# Shaping a minibinder against a bacterial helix-turn-helix domain protein

The target is a bacterial helix-turn-helix domain protein.

Target sequence: MTAADDHLNALFKALGDSTRRRIIDELSRRSRQSLFEIHTRVLQEYGVDLTRQAFSRHLSALEAAGVLVVEWQGTTKLHSLNTKPLVELRSGWLSKFGENE

Starting binder sequence: MSKKAERFLKAVKTYFGIDDNLEFHNEELGMSEETKEVFKTALRLLKKTETEEEYQKVSSLIRRQALAFDNGASDEEIKKILEDFLQ

Predicted starting complex, target first:
Amino acid sequence: MTAADDHLNALFKALGDSTRRRIIDELSRRSRQSLFEIHTRVLQEYGVDLTRQAFSRHLSALEAAGVLVVEWQGTTKLHSLNTKPLVELRSGWLSKFGENE
Amino acid sequence: MSKKAERFLKAVKTYFGIDDNLEFHNEELGMSEETKEVFKTALRLLKKTETEEEYQKVSSLIRRQALAFDNGASDEEIKKILEDFLQ
């Protein structure tokens, strides 16, 4: 198992949850969001009904998978989408599926 | 209250584990009774909003309180946010 395989496996595991995909959708629309902002907007838009703690675990999983850029404004943790692994997936392994046959 | 305000209210209640009687049920938060009352006051204000302008002002208040709480602000700091809004 190579390091590249480990990263790809982590990415797929992170994307394999509907809540985490909705978080990605929200962060693609607005960068630099706190936990509260992401949670309230995702619930408002998609009806995700999770507590602060449960939602925070989803953010942690996305961060561990490398799909977030995190920055601190004072003590406030701000989250933005890191599109790089998603672009690499699209242009790499996924690019060979759905081409003209 | 607008549909937008209703959805925001639901989001805040879900975030903090607050029931329809505005009682807090998430003990893991470590929120003091004083700070719970500050949030309840802001949520009651949200329920009374009738215009987009009122909604934006009160939702902004609640967002600032939630941010302060998540950042470890003191009870006094969080209460001051509400007091400044009410002046």

All structures and binding effects described here are computed predictions, not laboratory measurements.

## The target helix around F36 and T40

The binder's Y15, in helix 1, lies against target L35, F36, H39 and R52 and hydrogen-bonds to R52. Is predicted binding gained or reduced with Y to H at position 15?

Neither; it is about unchanged, so the starting sequence remains the working design. Histidine keeps those neighbors, adds target T40 and bonds to H39 instead of R52, plausibly an even trade.

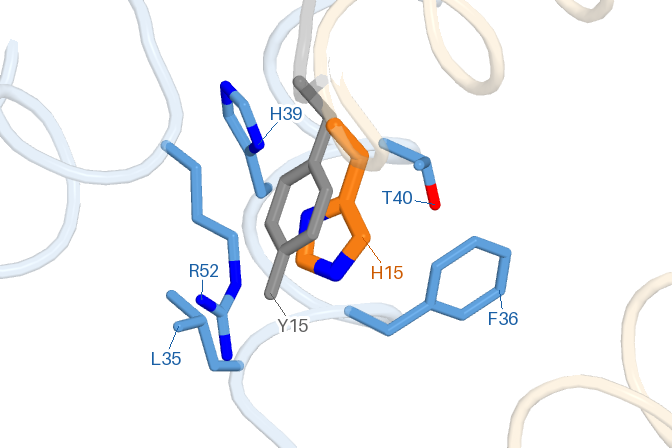
Y to H at position 15, with the old side chain gray, the new one orange, and target L35, F36, H39, T40 and R52 blue. The close-ups each come from a single predicted structure, whose polar contacts are dashed; some don't hold up in repeat predictions, and the text doesn't count them.

In binder helix 3, R63 touches target F36, hydrogen-bonds to T40 and sits near the similarly charged R41. Would one anticipate weaker binding from R to Y at position 63?

No, comparable binding is predicted, and R63 stays. Tyrosine meets target F36 and E37. Relief from charge repulsion may be offset by the lost hydrogen bond or the ring's bulk.

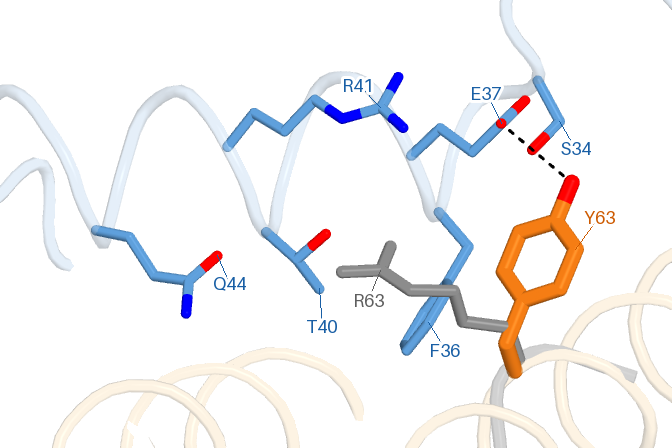
R to Y at position 63, near target F36, E37, T40 and R41.

The binder's F8, in helix 1, rests on target F36, T40 and Q44. Would F to L at position 8 strengthen the modelled grip?

No, predicted binding stays roughly where it was, and F8 is retained. Leucine reaches only target T40, while binder R63 exchanges its T40 bond for a salt bridge to target E37, perhaps compensating.

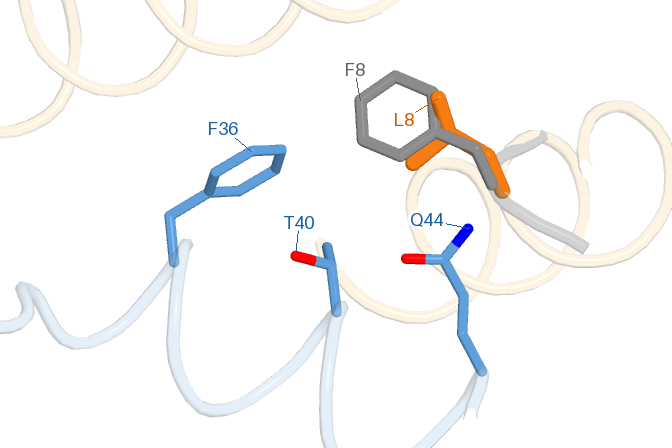
F to L at position 8, beside target F36, T40 and Q44.

The next step returns to binder R63, beside target F36, T40 and R41. Is it true, as a colleague might think, that R to T at position 63 worsens predicted binding?

No, stronger binding is predicted, and T63 enters the working design. Threonine contacts target F36 and E37, and binder L67 shifts from target T76 to S34 and F36. Tyrosine also removes the positive charge but brings no gain, so threonine's compact shape probably matters.

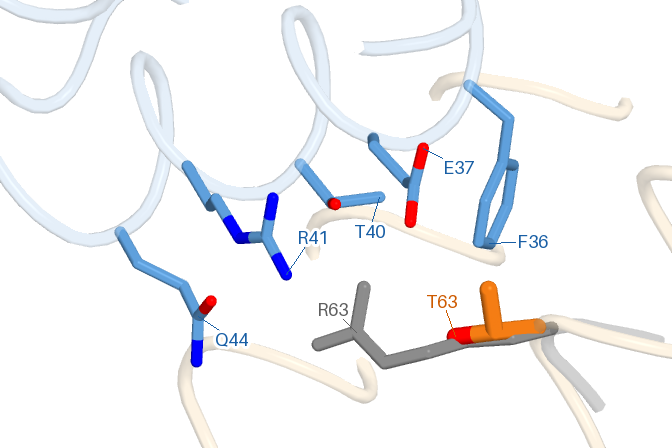
R to T at position 63, with target F36, E37, T40 and R41.

## Binder helices 2 and 3

Binder L67, in helix 3, now leans on target F36 and the loop residue S34. Is the variant with L to N at position 67 a stronger predicted binder than the working design?

Yes, it is computed to be stronger, and N67 is carried forward. Asparagine hydrogen-bonds to target S34, suggesting that a small amide suits this hydroxyl better than a hydrocarbon does.

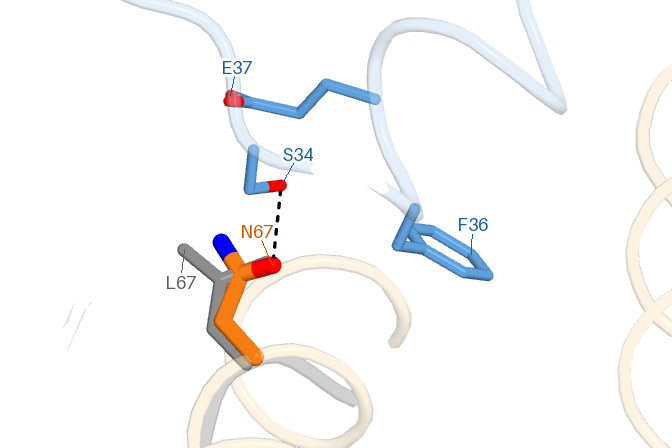
L to N at position 67, near target S34, F36 and E37.

Binder K47, in helix 2, has no lasting contact with the target. Is predicted binding gained or reduced with K to M at position 47?

Neither, and the mutation is set aside. Methionine makes no stable contact either, presumably because it lies too far from the interface.

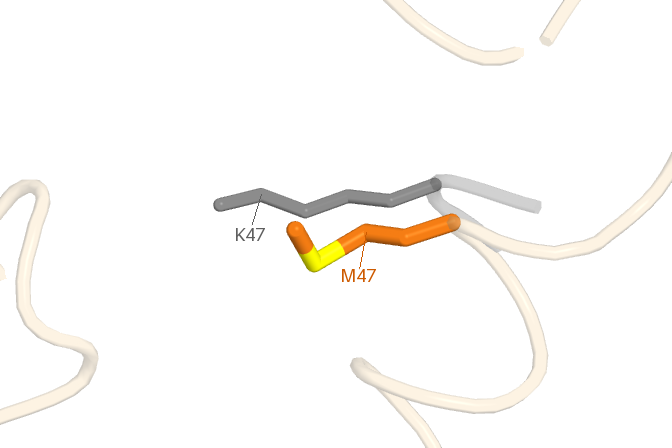
K to M at position 47, with no target residue close enough to draw.

Back in helix 3, binder N67 holds its hydrogen bond to target S34. Would one anticipate weaker binding from N to Y at position 67?

Yes, far weaker binding is predicted, so N67 stays. Tyrosine touches target S34 and T76 and bonds to Q73, but the S34 bond disappears, and binder T14 loses target L43. Like leucine, it seems a poorer match than a short polar side chain.

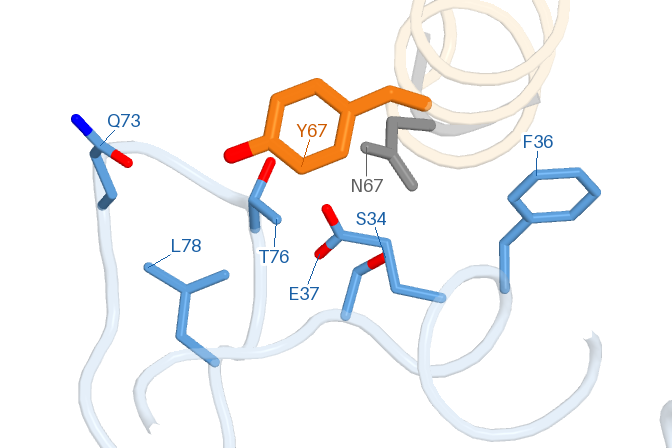
N to Y at position 67, among target S34, F36, Q73 and T76.

The neighboring binder residue, A66, sits against target F36. Would A to I at position 66 tighten the modelled grip?

No, predicted binding hardly moves, and alanine remains. Isoleucine still meets F36. Binder Y15, F16 and D70 gain contacts with target R52, while binder R7 and F8 lose theirs with target Q44, and F8 also leaves T40. These shifts may cancel.

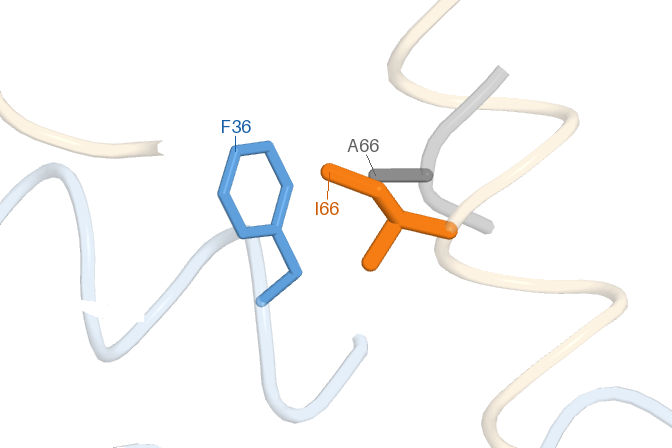
A to I at position 66, against target F36.

## Binder helix 1 and the adjoining loop

Binder Y15 still touches target L35, F36, H39 and R52, with a hydrogen bond to R52. Suppose a colleague expects Y to H at position 15 to weaken binding in the present working design. Do the predictions agree?

No, they give stronger binding, and H15 is kept. Histidine again bonds to target H39, and binder N71 gains a hydrogen bond to the backbone of target K77. This mutation is neutral without T63 and N67, so its value apparently depends on the rest of the interface.

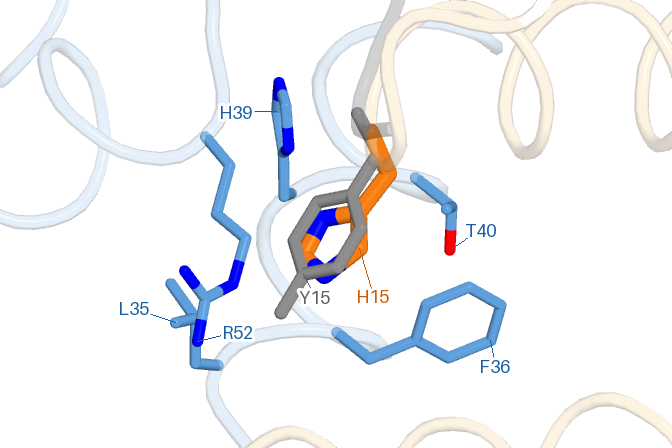
Y to H at position 15, surrounded by target L35, F36, H39, T40 and R52.

Binder F8 now contacts only target F36. Does F to T at position 8 make a stronger predicted binder?

No, an equivalent one, so F8 stays. Threonine gives up F36 and just grazes target Q44. Together with the leucine result, this suggests the ring contributes little.

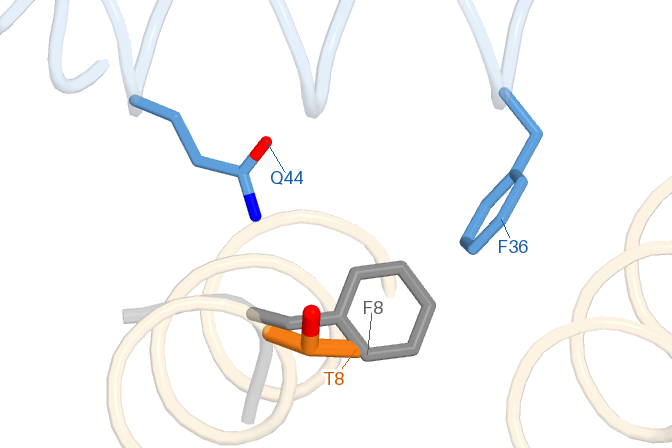
F to T at position 8, with target F36 and Q44.

In the binder's loop, E28 only brushes target Q53. Is computed binding gained or reduced with E to Q at position 28?

Neither, and E28 remains. Glutamine makes the same faint contact, so the charge here seems unimportant.

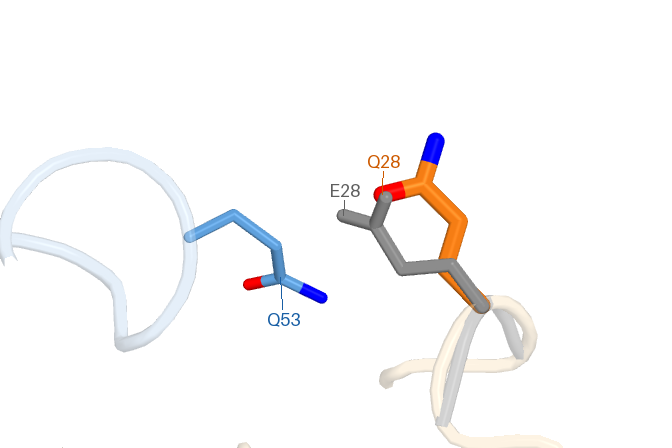
E to Q at position 28, beside target Q53.

Binder H15 nestles among target L35, F36, H39 and R52, bonded to H39. Would one anticipate weaker binding from H to E at position 15?

Yes, much weaker binding is predicted, and H15 stays. The variant cannot be placed reliably on the target, so contacts offer no explanation. Since histidine and tyrosine both fit, the site may need a ring or resist burying a negative charge.

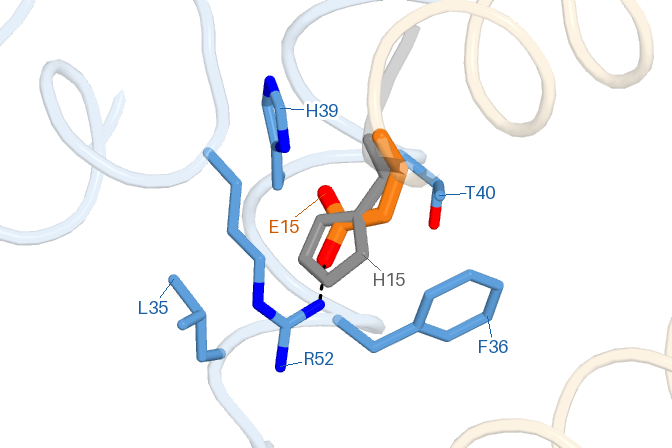
H to E at position 15, with target L35, F36, H39, T40 and R52.

Binder A11, in helix 1, tucks against target T40, L43 and Q44. Would A to L at position 11 strengthen the modelled grip?

No, the predicted grip weakens, and alanine is retained. Leucine touches the same residues, while binder N26 and E28 pick up target Q53. The contacts alone do not explain the loss, though extra bulk may crowd the facing helices.

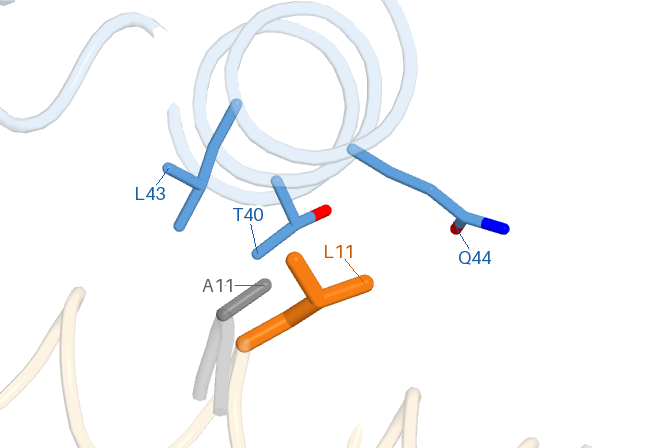
A to L at position 11, facing target T40, L43 and Q44.

## Around target E37, R52 and L43

Binder T63 lies against target F36 and E37. Is a colleague justified in expecting poorer binding from T to D at position 63?

Yes, predicted binding is far poorer, so T63 stays. Aspartate keeps the F36 contact but puts a negative charge beside target E37. As it is close to threonine in size, repulsion is the likely cause.

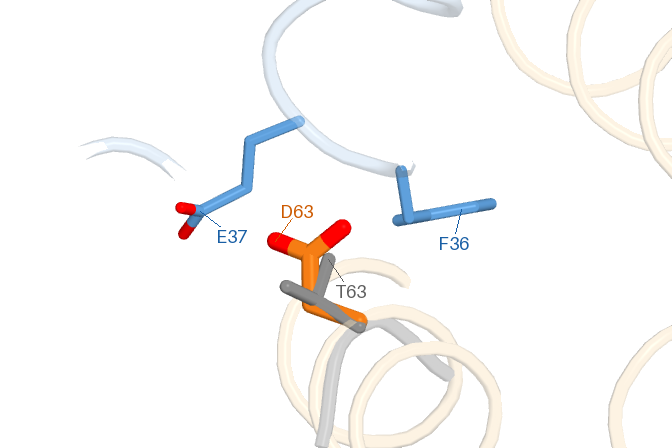
T to D at position 63, next to target F36 and E37.

The binder's loop residue L29 rests against target R52. Is the variant with L to F at position 29 a stronger predicted binder?

No, it is about equivalent, and L29 remains. Phenylalanine finds no consistent partner on the target, which suggests this loop contact is dispensable.

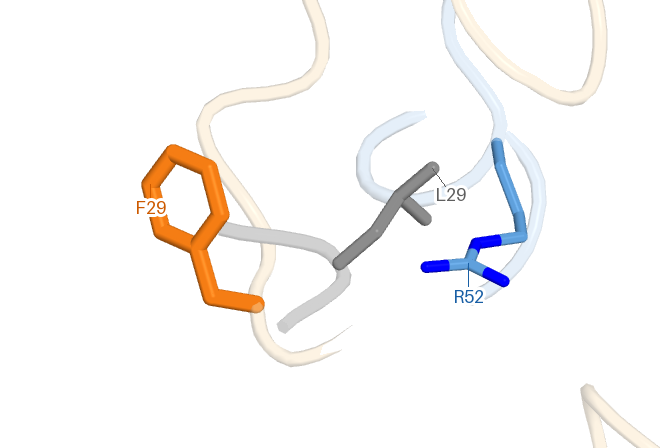
L to F at position 29, near target R52.

Binder A11 still faces target T40, L43 and Q44. Is predicted binding gained or reduced with A to K at position 11?

It is greatly reduced, and A11 stays. Lysine touches target T40 and hydrogen-bonds to Q44 but loses L43, and binder T63 parts from target E37. As with leucine, size is a likely problem, perhaps compounded by charge near a hydrophobic patch.

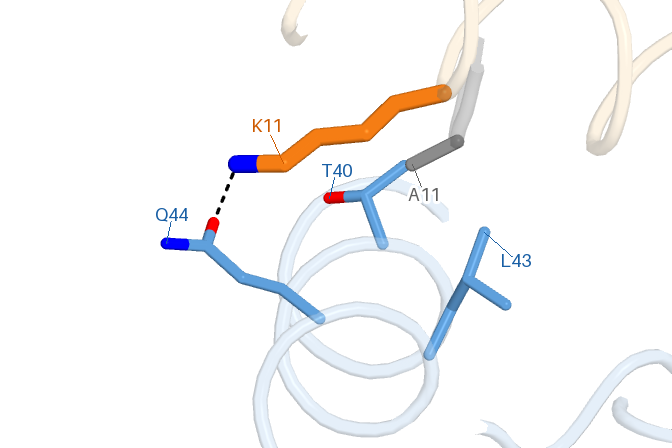
A to K at position 11, opposite target T40, L43 and Q44.

## The interface as a whole

The best design of the series combines R to T at position 63, L to N at position 67 and Y to H at position 15. It is predicted to bind far better than the start, with a confidently modelled interface.

Final binder sequence: MSKKAERFLKAVKTHFGIDDNLEFHNEELGMSEETKEVFKTALRLLKKTETEEEYQKVSSLITRQANAFDNGASDEEIKKILEDFLQ

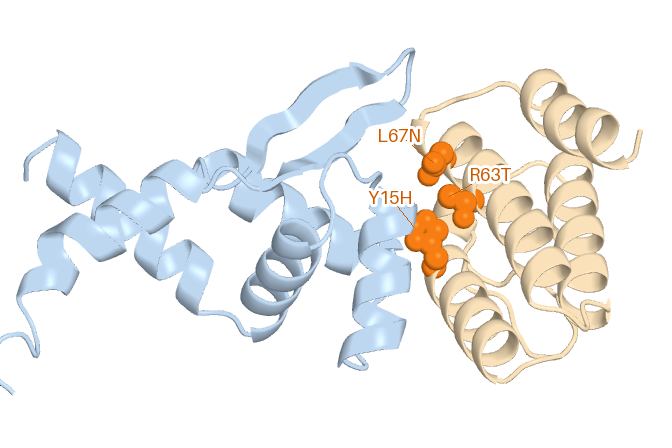
The final complex, with the target pale blue, the binder pale orange and the side chains that differ from the start as orange spheres.

The predictions favor a binder whose helices 1 and 3 surround target F36, using V12, H15, F16, T63 and A66. At the binder's sensitive positions, they favor tiny alanine at 11, a histidine ring at 15 that bonds to target H39, compact uncharged threonine at 63, and a short amide at 67 that bonds to target S34. Binder D70 forms a salt bridge with target R52, and binder N71 meets target T75 to K77, though no step tests either.

Binder positions 8, 28, 29, 47 and 66 tolerate the mutations tried, without predicted benefit. The predictions argue against bulk at 11, especially lysine, a large ring at 67, and negative charge at 15 or 63.